The target is a DUF1569 domain-containing protein from Chitinophagaceae.

Target sequence: MQNLFQPESATGIVMRIARLKPAAKALWGKMNAAQMLAHCKAPLEVALGDRILKHSFIGWLFGKLAKKKMLKEPPFQHNLPTDGSFVVKDERVFSDEQEQLFTLIKRFAEADPQTIAARVHPFFGKMTIDEWGILQWKHLDHHLRQFGV

Starting nanobody (VHH), numbered sequentially along the chain: QVQLQESGGGLVQAGGSLRLSCATSTHTLYLYVMAWFRQAPGKEREFVAVLELGDSTTDYANSVKNRFTISRDNAKNTVYLQMNSLKPEDTAVYYCAAQLGPPNLTDPDSYTNWGQGTQVTVSS

Predicted complex (target, then binder):
Amino acid sequence: MQNLFQPESATGIVMRIARLKPAAKALWGKMNAAQMLAHCKAPLEVALGDRILKHSFIGWLFGKLAKKKMLKEPPFQHNLPTDGSFVVKDERVFSDEQEQLFTLIKRFAEADPQTIAARVHPFFGKMTIDEWGILQWKHLDHHLRQFGV
Amino acid sequence: QVQLQESGGGLVQAGGSLRLSCATSTHTLYLYVMAWFRQAPGKEREFVAVLELGDSTTDYANSVKNRFTISRDNAKNTVYLQMNSLKPEDTAVYYCAAQLGPPNLTDPDSYTNWGQGTQVTVSS
């Protein structure tokens, strides 16, 4: 199982992001490439403690059952529901978003995994180190597949 | 933020070899594009070698191709430049450089982190 804490998994994700072209078209959904990169920052920000979400917005839509399903079913289904605060509709600069996403992936890889796992996920509740790493990888993989990389 | 420290420079006769080391302060070296540049007196800093993301993708300046080898040891957080068949034209200060994210760059302006340099002098 791919896990964003693992060097090979993280390197693979970064290489796929590097192959993404600014003009790449989504195979599904409405985001352009820069908006997808911006969207991908939010779950990493949650893991790193940079973004705080209130449980009342997400608890009903996502639960322990949804966590088990998301961790076991690669790849994710198209057009999955997302928290409204993660929706990106404004124009974004591709190179800025790409650089910022690389920086967040580096920060995740450098973080103490115990510090990450001490946080309670706003949708899925308490998660193990492996669950955090798998979920982060699967989210990035999902959107990279969305853009054919 | 990533600190880089070069070592292994010195005086060597033409035809000889040196191995430069670049110690890094990061345990996620595998996420960085790492490169060597050099600067001879009175000249601009020039590209020597780059180690792109992944296990094996490298590129070299034409002047050093087949003589120099860039490598990394992720367990030791160190990048190396093996320099063989050295020529007086290789005399320069050699710099280790790093950038996070997309590969490609022989342009020194793209690198965000630099070491202080190590002198290599090749006598004729």

All structures and outcomes here are computed predictions, and none was measured.

## Round 1: Leu31 to Phe

Carrying Leu31 to Phe, the binder is predicted to bind far more weakly than the starting design, which remains the reference (the best design so far). In CDR1, Leu31 rests against the target's Ala10 and Lys106. The Phe variant cannot be placed reliably, so its contacts are unknown, but a rigid aromatic ring may be too bulky this close to the target's helices.

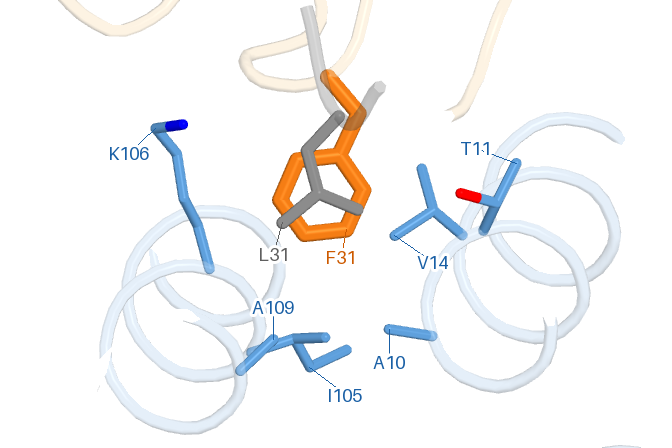
Leu31 to Phe, with the old side chain gray, the new one orange and target residues, including Ala10, Val14 and Lys106, blue. The close-ups each come from a single predicted structure, whose polar contacts are dashed; a bond that most other predictions lack is treated as absent in the text.

## Round 2: Leu53 to Pro

The Leu53 to Pro variant's affinity is estimated to be higher, and it becomes the reference. Leu53, in CDR2, lies against the target's Val14 and Met15, whereas proline keeps only Met15. Losing a contact does not explain a gain. Proline restricts the backbone, so it may hold the loop in a suitable shape while still offering the methionine a nonpolar surface.

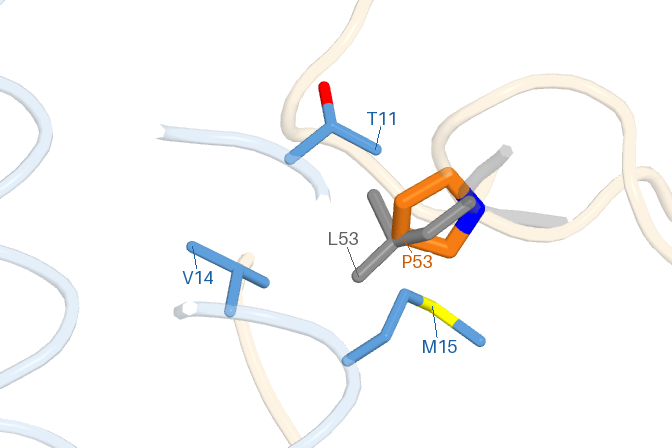
Leu53 to Pro beside the target's Thr11, Val14 and Met15.

## Round 3: Thr28 to Ala, Pro102 to Leu

With Thr28 to Ala and Pro102 to Leu, predicted binding strength seems about level with the reference, and neither is kept. In CDR1, Thr28 touches the target's Ala109 and Glu110 and hydrogen-bonds to the latter. Alanine, lacking a hydroxyl, only leans on Glu110. In CDR3, Pro102 meets the target's Ala18, Gln98 and Phe102, while leucine reaches just Ala18. The lost contacts may matter little, although the substitutions could be offsetting each other.

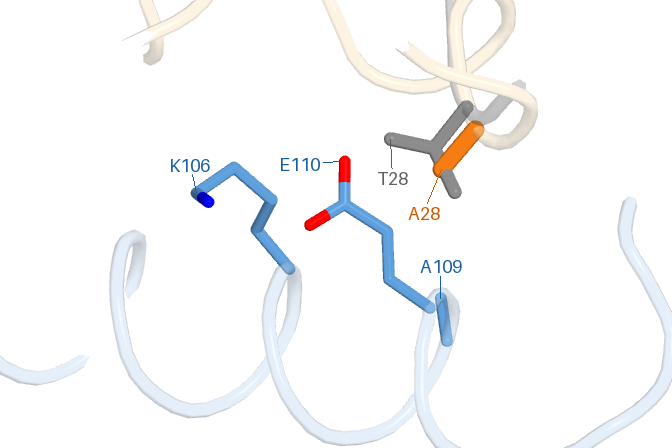
Thr28 to Ala beside the target's Lys106, Ala109 and Glu110.

## Round 4: Thr28 to Lys

If Thr28 to Lys is introduced, the predicted verdict is severely impaired binding, so threonine stays. Lysine might look like a natural partner for the target's Glu110, but no dependable binding arrangement emerges. Its long side chain may not fit where the compact threonine tucks against the target's Ala109 and Glu110, and the target's nearby Lys106 could repel it.

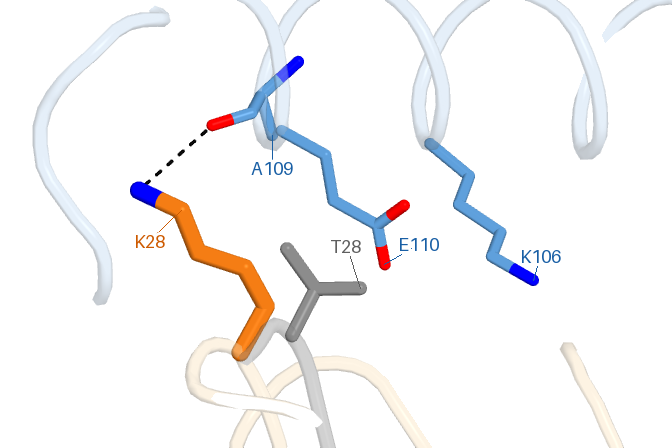
Thr28 to Lys with the target's Lys106, Ala109 and Glu110.

## Round 5: Leu100 to Ile, Pro102 to Asn

Carrying Leu100 to Ile and Pro102 to Asn in CDR3, the binder forms a modelled interaction that roughly matches the reference's. Isoleucine covers the target's Phe102 and Lys106 as leucine does, which fits their similar size and hydrophobicity. The polar asparagine only grazes the target's Ala18 and Phe102 and loses Gln98, again suggesting some freedom at binder position 102. Neither substitution is carried forward.

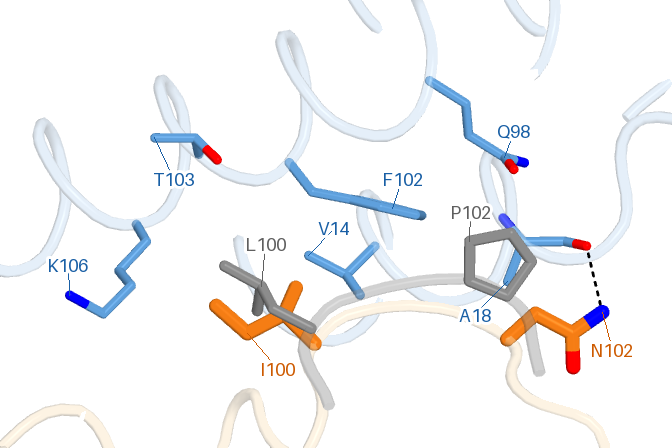
Leu100 to Ile and Pro102 to Asn near the target's Ala18, Gln98, Phe102 and Lys106.

## Round 6: Val33 to Thr, Thr112 to Lys

With Val33 to Thr and Thr112 to Lys, affinity is estimated to be higher, and both join the reference. Position 33, in CDR1, makes no lasting contact with the target as either residue. Thr112, in CDR3, makes none either, but the longer, positively charged lysine forms a salt bridge with the target's Glu99. That charge pair is the likeliest explanation, though neither substitution is tested alone.

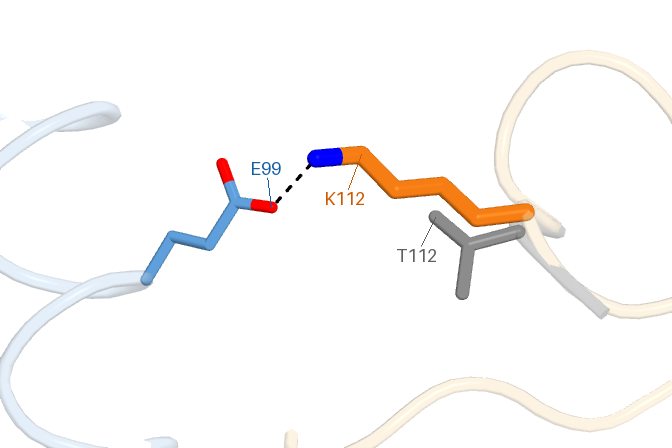
Thr112 to Lys beside the target's Glu99.

## Round 7: Gly101 to Met

Predicted binding strength for the Gly101 to Met variant seems lower than for the reference, so glycine stays. This CDR3 glycine just brushes the target's Val14 and Phe102, while methionine presses against both and adds Ala18. A nonpolar side chain looks well matched to that patch, but the loop may need glycine's flexibility or small size to settle against it.

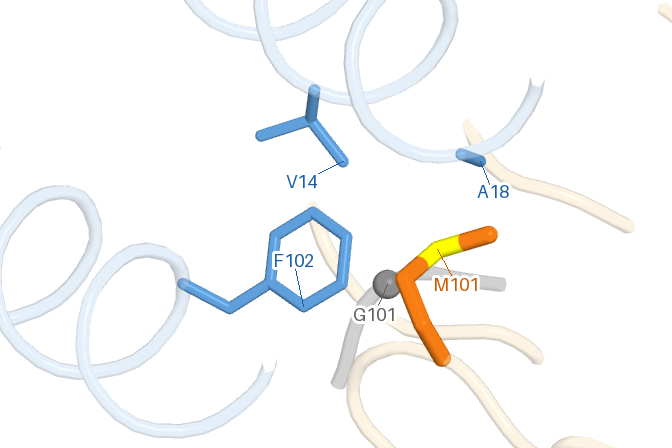
Gly101 to Met with the target's Val14, Ala18 and Phe102.

## Round 8: Tyr32 to Thr, Gly101 to Leu

If Tyr32 to Thr and Gly101 to Leu are introduced, binding is expected to suffer badly, and both are dropped. In CDR1, Tyr32 lies against the target's Lys106, a contact the short threonine loses. Leu101 reaches the target's Ala18, Gln98 and Phe102, and the binder's Leu31 picks up the target's Val14. Bulk at 101 may hurt as it seems to with methionine, and losing the aromatic ring could add to the cost, but the effects cannot be separated.

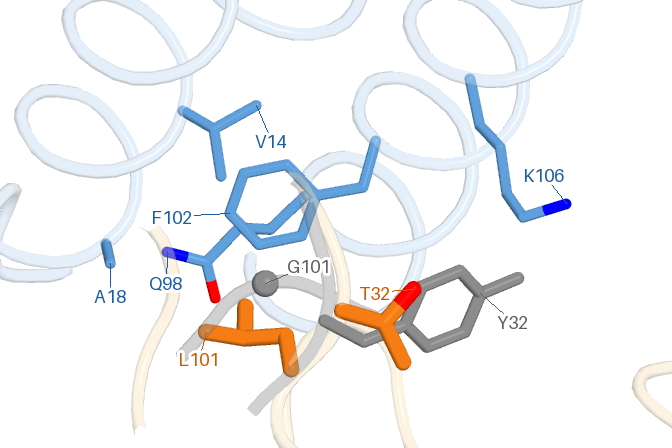
Gly101 to Leu and Tyr32 to Thr near the target's Ala18, Gln98, Phe102 and Lys106.

## Round 9: Thr28 to Asp, Leu31 to Trp

Carrying Thr28 to Asp and Leu31 to Trp, the binder forms a far weaker predicted interaction than the reference, and neither is kept. The complex is too uncertain to read contacts from. Aspartate would bring a negative charge near the target's Glu110, and tryptophan is even larger than the phenylalanine of round 1. Repulsion, crowding or both could be responsible.

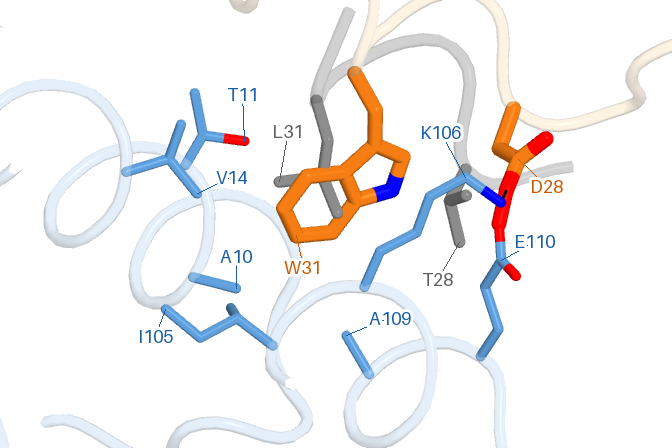
Leu31 to Trp and Thr28 to Asp near the target's Ala10, Lys106, Ala109 and Glu110.

## Round 10: Glu52 to Ser

The Glu52 to Ser variant's affinity is estimated to be higher, making it the new reference. Glu52, in CDR2, only skims the target's Met15. Serine has no persistent contact there, but the binder's Leu31 now reaches the target's Val14. Removing a charge from the edge of a nonpolar patch may let the binder seat more comfortably. The Val14 contact is no guarantee by itself, since it also appears in round 8.

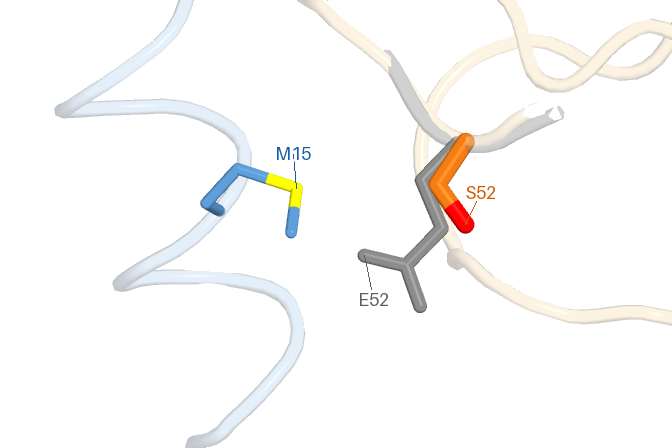
Glu52 to Ser beside the target's Met15.

## Round 11: Thr28 to Ala, Thr106 to Arg

With Thr28 to Ala and Thr106 to Arg, computed binding strength seems roughly level with the reference, which stands. Alanine again gives up the target's Ala109 and the hydrogen bond to Glu110. However, the backbone of the binder's His27 now bonds to that glutamate, and Leu31 gains the target's Thr11, which may compensate. Binder position 106, in CDR3, does not consistently engage the target as either residue.

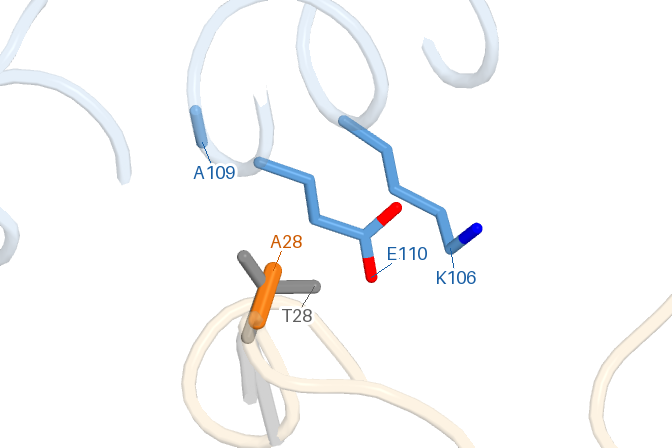
Thr28 to Ala with the target's Lys106, Ala109 and Glu110.

## Round 12: Tyr32 to Asp, Leu100 to Ile

If Tyr32 to Asp and Leu100 to Ile are introduced, the prediction is impaired binding, so neither is adopted. Aspartate replaces tyrosine's packing against the target's Lys106 with a salt bridge, and the binder's Thr26 and Thr28 gain hydrogen bonds to the same lysine. Ile100 preserves leucine's contacts.

Since isoleucine is tolerated in round 5, suspicion falls on Asp32, though it is not isolated. Polar groups must shed water to pair up, and the new bonds may be worth less than an aromatic ring lying along the lysine.

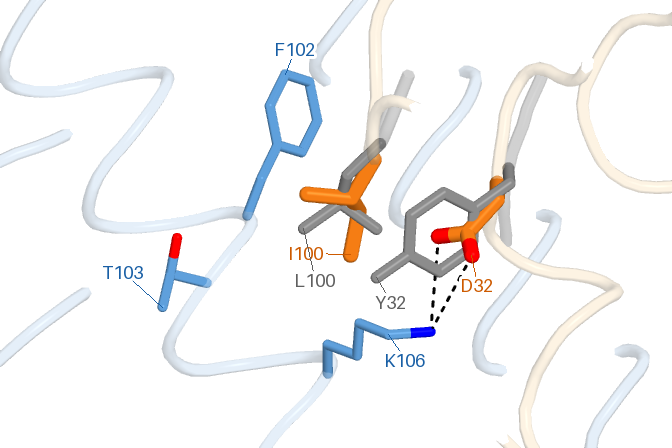
Leu100 to Ile and Tyr32 to Asp near the target's Phe102, Thr103 and Lys106.

## Round 13: Thr28 to Ser, Gly54 to Ala

Carrying Thr28 to Ser and Gly54 to Ala, the binder is modelled as binding far more weakly than the reference, and both are discarded. Serine still touches and hydrogen-bonds to the target's Glu110, losing only Ala109. Position 54, in CDR2, grazes the target's Thr11 either way. These contacts do not explain so large a drop. Because the variants with Ala28 hold level, one possibility is that the CDR2 backbone needs glycine at 54.

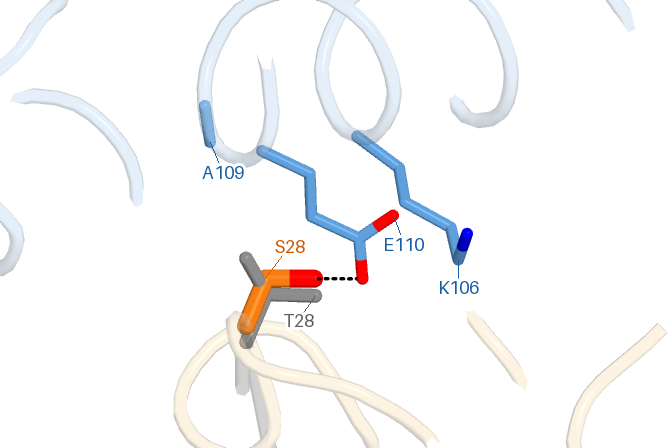
Thr28 to Ser beside the target's Lys106, Ala109 and Glu110.

## Round 14: Thr57 to Ser, Thr106 to Arg

With Thr57 to Ser and Thr106 to Arg, affinity is estimated to be close to the reference's, and neither is retained. Binder positions 57, in CDR2, and 106 lack stable contacts before and after. Unlike Lys112, the added positive charge finds no steady partner on the target.

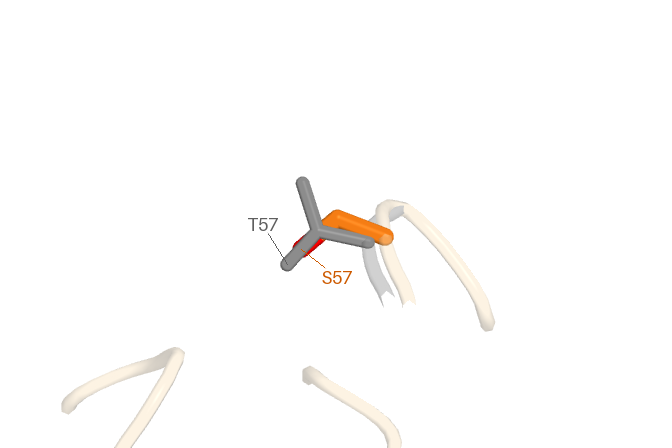
Thr57 to Ser, with no target residue near enough to draw.

## Round 15: Thr57 to Ser

Predicted binding strength for Thr57 to Ser alone seems about level with the reference, so threonine stays. Removing a methyl group where neither residue engages the target appears to matter little. Comparison with round 14 suggests that the binder's Arg106 is roughly neutral too.

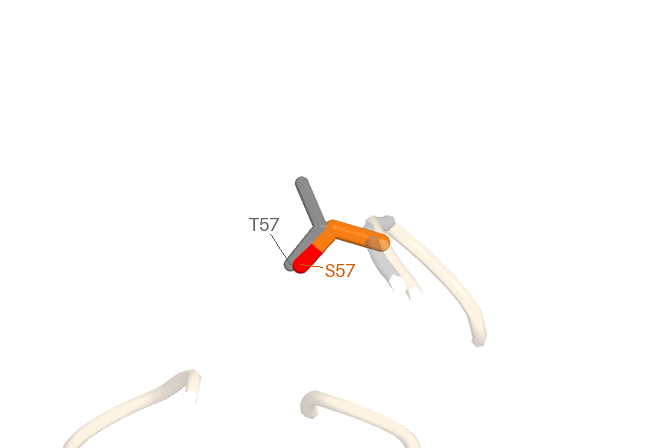
Thr57 to Ser, with no target residue close enough to be shown.

## What this target wants from a binder

The best design is the reference from round 10, carrying Val33 to Thr, Glu52 to Ser, Leu53 to Pro and Thr112 to Lys. It is predicted to bind far better than the starting design, with a confidently modelled interface.

Final sequence: QVQLQESGGGLVQAGGSLRLSCATSTHTLYLYTMAWFRQAPGKEREFVAVLSPGDSTTDYANSVKNRFTISRDNAKNTVYLQMNSLKPEDTAVYYCAAQLGPPNLTDPDSYKNWGQGTQVTVSS

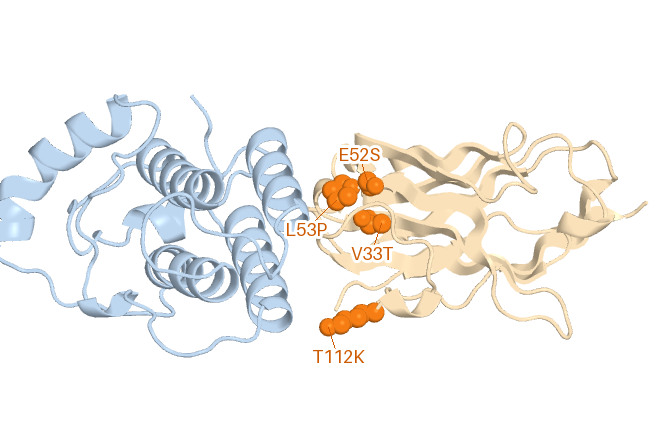
The final complex, with the target pale blue, the binder pale orange and the side chains that differ from the start as orange spheres.

On this helical surface, the predictions favor keeping CDR1's contact residues. Leu31 fits against the target's Ala10, Val14 and Lys106, while the rings of Tyr30 and Tyr32 cover the target's Pro7 and Lys106, respectively. Thr26 and Thr28 hydrogen-bond to the target's Glu110, although alanine appears tolerable at 28.

In CDR2, they favor a small, neutral Ser52 and Pro53 against the target's Met15, probably with Gly54 left alone. In CDR3, they favor a branched hydrophobic residue at 100 against the target's Phe102 and Lys106, glycine at 101 and, tested only alongside Thr33, Lys112 paired with the target's Glu99. Pro103 also meets the target's Met15, while binder positions 57, 102 and 106 appear permissive.

The predictions argue against aromatic residues at binder position 31, charges at 28, bulk at 101 and short polar replacements for Tyr32, though some of that evidence comes from paired substitutions. Extra contacts alone are a poor guide here, since several variants gain them and still lose predicted affinity.